Researcher: The target is a phage head morphogenesis protein, with this sequence: MMKVKKIIRRIPPAAIMPSNTEDPTMTGKLRSGAIKRFKACLKKVADPYIAILDRIQYTLAVNKKYTFQIYIDELHDLLEDASDMIDEIFELTDPENFWFWQEYVKVAYQRGTSQEYANLANQSVTYSRAYPEVSAVLTSQTYRTRLALVRTRVFEEMRGLTAQIKKDMARRLTEGMARGLNPLEIARTLQQETQLPLYRCKRIARTEICTALRTARMDEAEAATEEFNLRTMQMHISALSPTTRLSHAQRHGKTYTIDEQREWWSRSPNSINCKCSTITVLVDEDGNILNERILDRAQENYKVAHAKYGEDWE

The starting minibinder is: MSEEELELIKKFIKKAKRYLRYLEEIYDKLESGAFKEDIEYWIDEADLTADLLVEDYKDLIDKL

This is the structural model for those sequences.
Amino acid sequence: MMKVKKIIRRIPPAAIMPSNTEDPTMTGKLRSGAIKRFKACLKKVADPYIAILDRIQYTLAVNKKYTFQIYIDELHDLLEDASDMIDEIFELTDPENFWFWQEYVKVAYQRGTSQEYANLANQSVTYSRAYPEVSAVLTSQTYRTRLALVRTRVFEEMRGLTAQIKKDMARRLTEGMARGLNPLEIARTLQQETQLPLYRCKRIARTEICTALRTARMDEAEAATEEFNLRTMQMHISALSPTTRLSHAQRHGKTYTIDEQREWWSRSPNSINCKCSTITVLVDEDGNILNERILDRAQENYKVAHAKYGEDWE
Amino acid sequence: MSEEELELIKKFIKKAKRYLRYLEEIYDKLESGAFKEDIEYWIDEADLTADLLVEDYKDLIDKL
């Protein structure tokens, strides 16, 4: 009778739990900085449209309404000039070099790549031997292609933002002129109409910065899994903060495939204002996590946060 | 008045109370001399909550 030898499976080090329970992407400073930069830009967006009023002749009628004397072609040209100045304020004339990308989103993507590099190198000797330094990943053609895809999407989000600003400013200006308002009153109205763009700017900053970081972690995980034929899952690492949605908090510590994580964040509105992250865990052929200490850490973090904030989660 | 409308009002009130608690947390951090990063964290949480309250208010008045 042939003797069957017991196979002793070596357990790798546990996956690295993000150290900040409330901000697992570690992008809080990037988000705050981007919001401040957006506020500075928004202080300028009315100026090009107010300047149009200095170029238009007007008379005050007996009924105390102003009549603005302008040809439609001249107004169109002035509005196009103002539109171009909005693009300059947001640095959107170069789709490869605009401040929101260069100073914030690109940094978040690189940070996410570096976080996942450290996590994979800790768990996989094969990965750490192939990539002894993170610079080998960050200078690869694969990484540059991934960066270009994120940059393109973010540029289109910024174009959508500025298109809305241009539309709203042009409408307020032309409505004020059509109503015969005092030019100073029109100018004041234009300056007051920055609150809706500010709301959208904050949402873009919160959403795009965290999305770039999460995307970077999943992209690196996918590349490593395929290159080294690893068995992996993604563990959802919820931002366990006061503002976290209950449905997001409930995912904490649960595992999904990369495709399942991408699909879940693609469902509206799951990615909007989401501060959650994701980490790769090595699994066996049955999908069981090889080093289960990461589960214990996830559960402990959830317990502590739920005691502080669980009543807020809705 | 529908049960849906009552539930929207309840959710709005709960979030407004949450917003007030976050402002109180900012005050406590400032009084205790907490690190700038900790104060900025709670400012960002309060700011998001304020933005969501504005959206909830718009939804509420559209339904009433």

Modeller: Every structure and binding outcome discussed here is a computational prediction rather than a measurement.

Researcher: The first trial is p.Asp44Met, at a binder aspartate that hydrogen-bonds to target Ser32. What happens?

Modeller: It is predicted to be highly deleterious, with no reliable binding arrangement. This position probably needs a polar or acidic group. The starting design remains the reference, the best design so far.

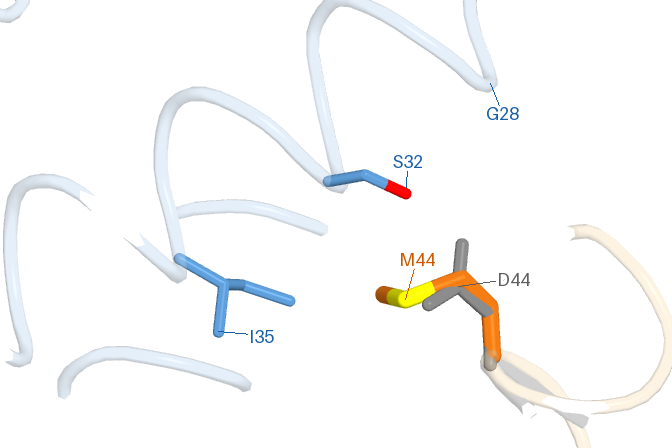
Binder p.Asp44Met, overlaid on the earlier pose near target Gly28, Ser32 and Ile35, with the old side chain gray, the new one orange and target residues blue. These views use one predicted model apiece and draw its polar contacts as dashes; the description keeps to bonds found in a majority of the models.

Researcher: Binder Glu55 rests against target Tyr199. What about p.Glu55Ala?

Modeller: That is expected to hurt, so Glu55 stays. The binder's placement becomes uncertain, perhaps because alanine offers neither reach nor negative charge.

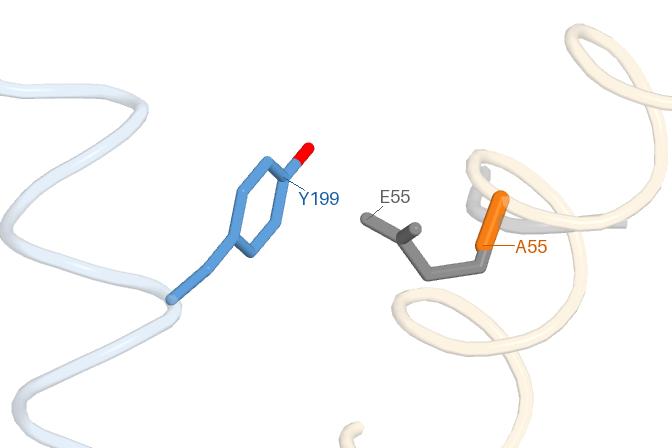
Binder p.Glu55Ala beside target Tyr199.

Researcher: And p.Glu45Asn? This glutamate hydrogen-bonds to target Ser241 and Thr243 and forms a salt bridge with Lys275.

Modeller: The mutation is predicted to be beneficial and enters the reference. Asn45 merely touches target Thr243, but binder Asp51 gains bonds to target Arg203 and Asn273, and binder Tyr41 to target Glu22. Salt bridges to target Glu314 are lost, so the contacts don't clearly explain the gain.

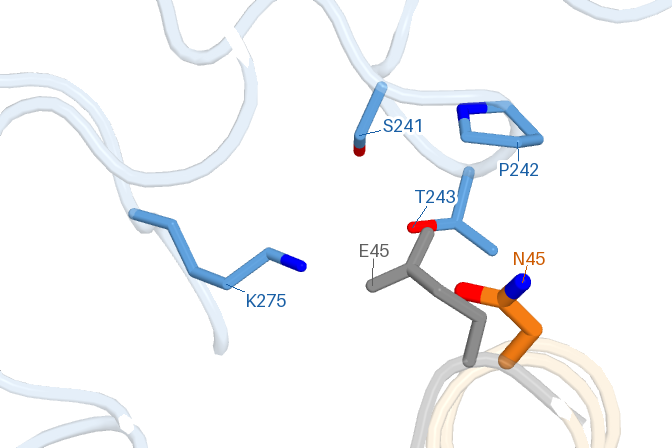
Binder p.Glu45Asn with target Ser241, Pro242, Thr243 and Lys275.

Researcher: Binder Glu37 now has no stable partner. What does p.Glu37Asp do?

Modeller: It is predicted to be neutral and isn't kept. Asp37 pairs with target Lys29, but that salt bridge may barely repay the cost of displacing water.

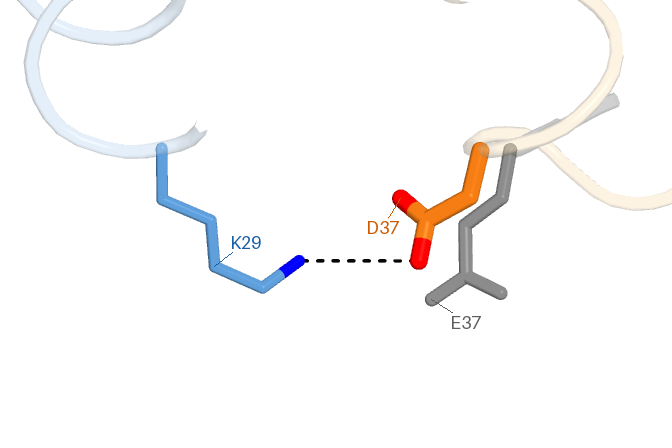
Binder p.Glu37Asp beside target Lys29.

Researcher: Next is p.Asp51Glu, where the aspartate pairs with target Arg203 and Arg206 and hydrogen-bonds to Asn273.

Modeller: Binding is predicted to weaken sharply, so Asp51 stays. No dependable pose emerges. Since the charge is unchanged, the extra methylene probably misplaces the carboxylate.

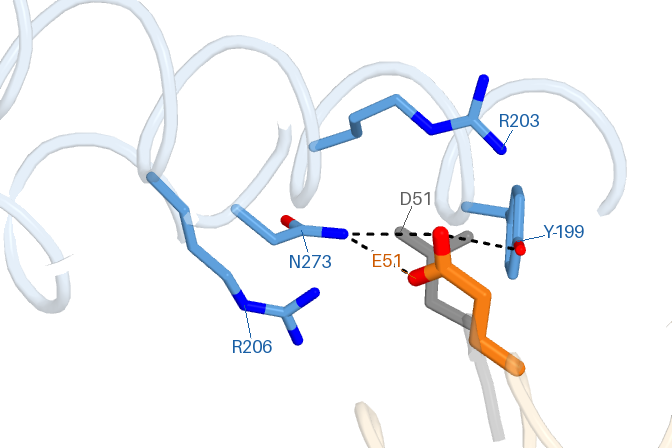
Binder p.Asp51Glu among target Tyr199, Arg203, Arg206 and Asn273.

Researcher: How about p.Asp47Glu? That aspartate lies against target Lys202 in a salt bridge.

Modeller: It is predicted to be severely damaging, and the reference stands. The binder has no convincing placement, suggesting that side-chain length matters here too.

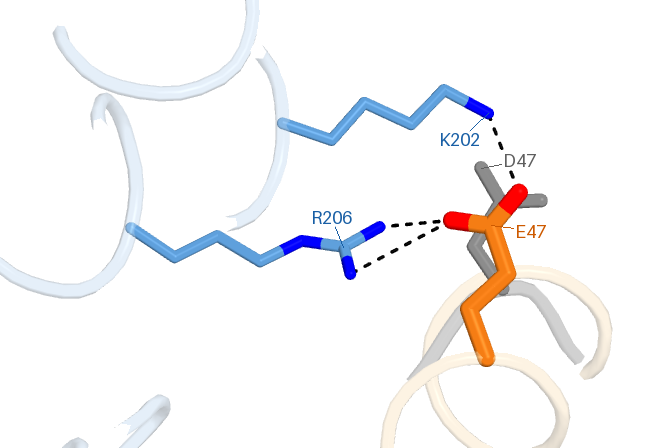
Binder p.Asp47Glu with target Lys202 and Arg206.

Researcher: Now p.Asp47Arg comes with p.Leu48Arg. The aspartate pairs with target Lys202, while the leucine nestles against target Arg206, Thr243 and Asn273.

Modeller: Together they are predicted to destabilize the complex greatly, and both are dropped. No trustworthy pose remains. Two arginines facing a positive patch are probably repelled, though their effects can't be separated.

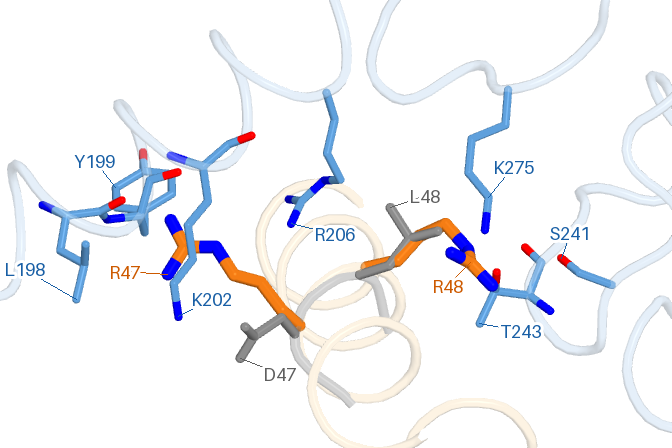
Binder p.Asp47Arg and p.Leu48Arg, overlaid on the earlier pose near target Lys202, Arg206 and Thr243.

Researcher: What about p.Arg21Leu with p.Tyr22Glu, on the binder's first helix? Both original residues hold target Asp312, by a salt bridge and a hydrogen bond respectively.

Modeller: The pair is expected to hurt badly and isn't adopted. The binding arrangement becomes uncertain. Plausibly, target Asp312 loses both partners and faces a like charge instead.

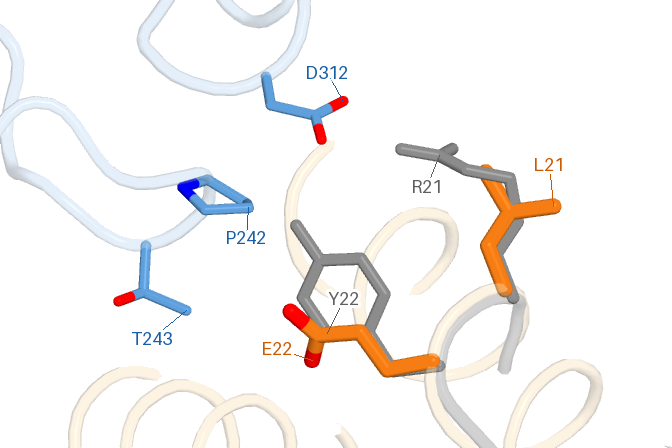
Binder p.Arg21Leu and p.Tyr22Glu, overlaid on the earlier pose near target Pro242, Thr243 and Asp312.

Researcher: The next trial combines p.Asp44Glu and p.Leu48Ile. The aspartate currently pairs with target Lys275, and the leucine touches target Arg206, Thr243 and Asn273.

Modeller: This combination is predicted to be advantageous and becomes the reference. Glu44 bridges target Arg31 and Lys275 and leans on Arg206, while Ile48 keeps the leucine's partners. Binder Glu55 loses a salt bridge to target Arg203. The longer acid's reach may explain the gain, but neither mutation is tested alone.

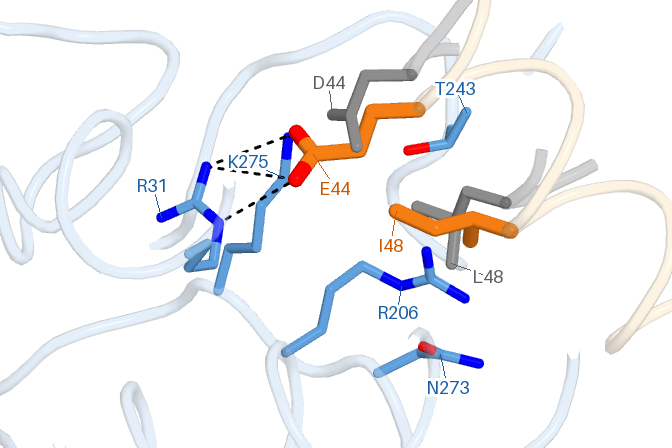
Binder p.Asp44Glu and p.Leu48Ile with target Arg31, Arg206, Thr243, Asn273 and Lys275.

Researcher: What if p.Asn45Glu and p.Ile48Leu restore two starting residues? Both current side chains touch target Thr243, and the isoleucine also meets target Arg206 and Asn273.

Modeller: They are predicted to be tolerated, with no real gain, so the reference holds. Glu45 recovers its bonds to target Ser241, Thr243 and Lys275, and Leu48 keeps the same neighbours. Losses elsewhere, including binder Glu40's salt bridge to target Lys36, may offset those bonds.

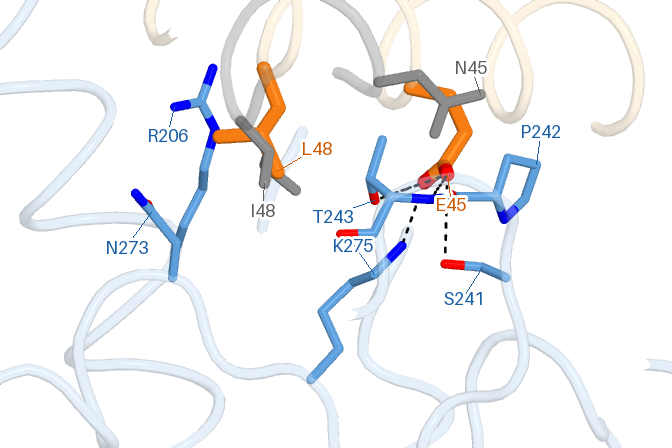
Binder p.Asn45Glu and p.Ile48Leu with target Arg206, Ser241, Thr243, Asn273 and Lys275.

Researcher: Then come p.Lys36Arg and p.Asp51Asn. Binder Lys36 sits near the target's own Lys36, and the aspartate engages target Arg203, Arg206 and Asn273.

Modeller: The pair is predicted to be strongly deleterious and is discarded. Arg36 has no lasting contact, Asn51 only touches target Tyr199, and binder Tyr22 loses its hydrogen bond to target Asp312. Losing the aspartate's salt bridges is the likeliest cause, though it isn't isolated.

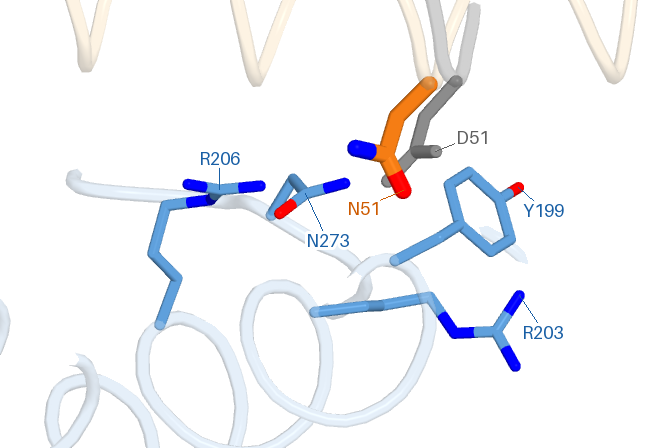
Binder p.Asp51Asn among target Tyr199, Arg203, Arg206 and Asn273.

Researcher: And p.Ile43Pro with p.Glu44Arg? The isoleucine grazes target Lys202, while the glutamate bridges target Arg31 and Lys275.

Modeller: These are predicted to weaken binding greatly, so neither is kept. No credible pose results. Proline may disrupt the helix, and arginine would put positive charge among basic target residues.

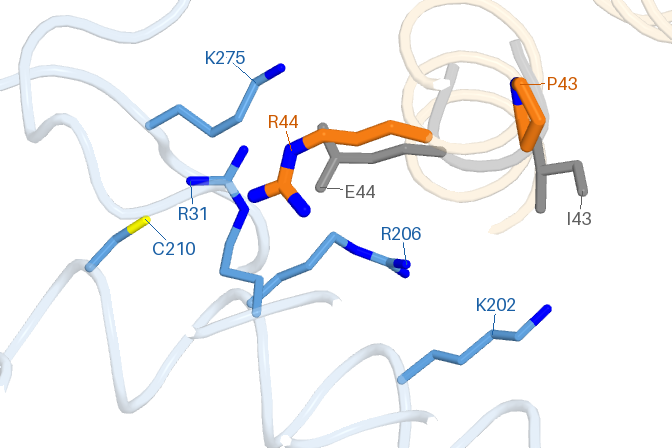
Binder p.Ile43Pro and p.Glu44Arg, overlaid on the earlier pose near target Arg31, Lys202, Arg206 and Lys275.

Researcher: How do p.Leu52Tyr and p.Glu55Asp fare? The leucine contacts target Arg245, and the glutamate now lacks a consistent partner.

Modeller: They are predicted to stabilize the complex, and both join the reference. Tyr52 hydrogen-bonds to target Arg245 and lies against it and Asn273, while Asp55 pairs with target Arg203. Either the ring with its polar tip or the shorter acid could be responsible.

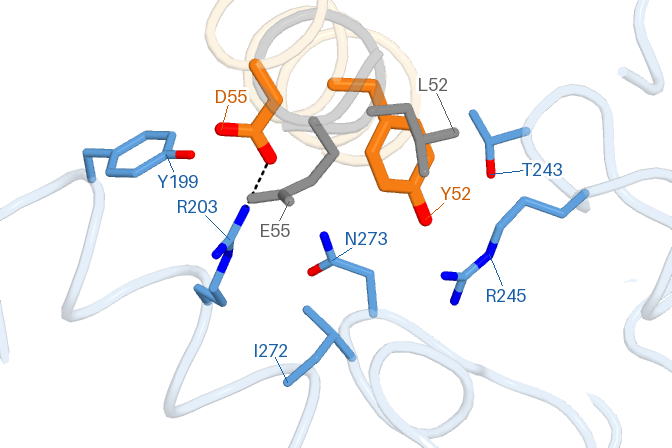
Binder p.Leu52Tyr and p.Glu55Asp with target Tyr199, Arg203, Arg245 and Asn273.

Researcher: Next are p.Glu40Leu and p.Glu44Ser. The first glutamate hydrogen-bonds to target Ser32, and the second still holds target Arg31 and Lys275.

Modeller: That trial is predicted to be very damaging, leaving the reference unchanged. The binder can't be placed reliably, probably because removing both acids weakens its attraction to this basic surface.

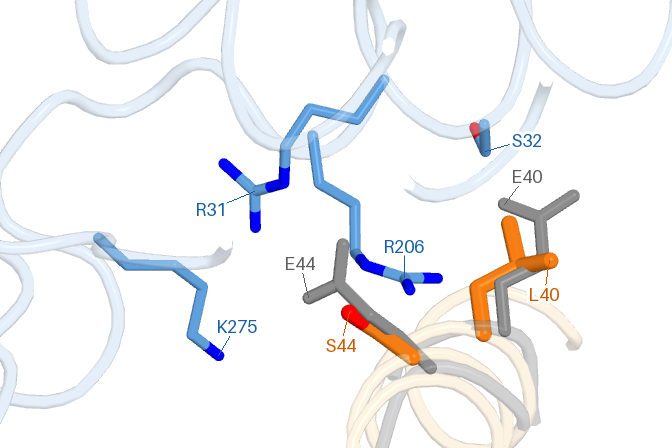
Binder p.Glu40Leu and p.Glu44Ser, overlaid on the earlier pose near target Arg31, Ser32, Arg206 and Lys275.

Researcher: What about p.Tyr41Phe with p.Asn45Glu? The tyrosine touches and hydrogen-bonds to target Glu22, and the asparagine rests on target Pro242 and Thr243.

Modeller: Together they are expected to help, giving a new reference. Phe41 lies against target Glu22, Ser241 and Pro242, and Glu45 regains its bonds to target Ser241, Thr243 and Lys275. Glutamate shows no advantage here in earlier trials, so the gain may come from phenylalanine or depend on the changed surroundings.

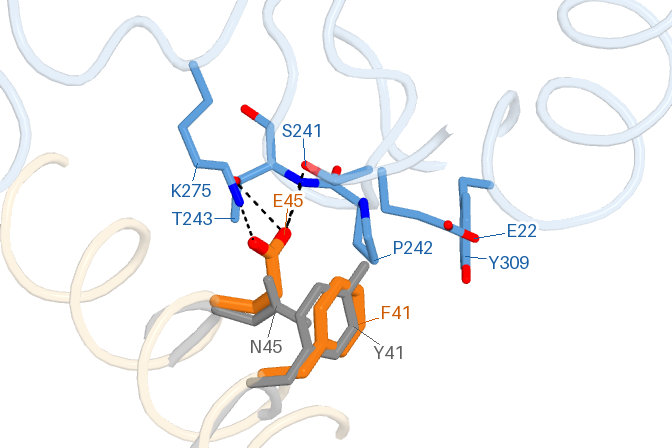
Binder p.Tyr41Phe and p.Asn45Glu with target Glu22, Ser241, Pro242, Thr243 and Lys275.

Researcher: Binder Val54 makes no persistent target contact. What does p.Val54Arg do?

Modeller: The effect is predicted to be neutral, so valine stays. Arg54 reaches target Tyr199, a contact perhaps too peripheral to matter.

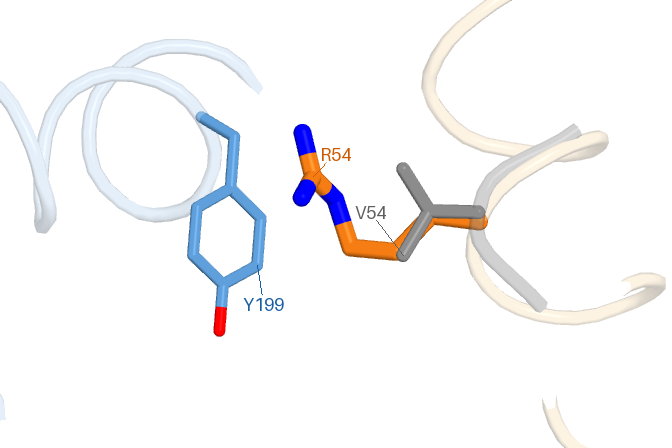
Binder p.Val54Arg beside target Tyr199.

Researcher: Which design is best overall?

Modeller: The one carrying p.Tyr41Phe, p.Asp44Glu, p.Leu48Ile, p.Leu52Tyr and p.Glu55Asp, with position 45 back to glutamate. It is predicted to bind far better than the start, through a confidently modelled interface: MSEEELELIKKFIKKAKRYLRYLEEIYDKLESGAFKEDIEFWIEEADITADYLVDDYKDLIDKL

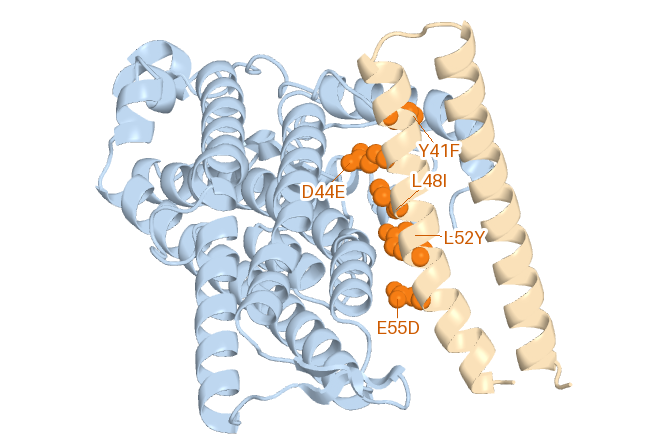
The whole final complex, with the target pale blue, the binder pale orange and side chains that differ from the start as orange spheres.

Researcher: So what does this target want from a binder?

Modeller: The predictions favor an acidic face on the binder's second helix, with side-chain lengths matched to their partners. Short aspartates suit position 47, against target Lys202, and position 51, against target Arg203 and Arg206. The longer Glu44 spans target Arg31 and Lys275, while binder Glu40 and Asp55 pair with target Lys36 and Arg203 respectively.

Among those acids, the favored design places Phe41 on target Pro242, Ile48 on target Arg206 and Thr243, and Tyr52 on target Arg245. Binder position 45 accepts glutamate or asparagine, depending on context. On the first helix, Arg18, Arg21 and Tyr22 supply positive charge and hydrogen bonds around target Asp312.

The predictions disfavor lengthening binder Asp47 or Asp51 and removing the acid at 44 or 55. Judging from paired mutations, they also argue against neutralizing position 51, placing arginine at 44, 47 or 48, putting proline in the second helix, and replacing Arg21 and Tyr22 together.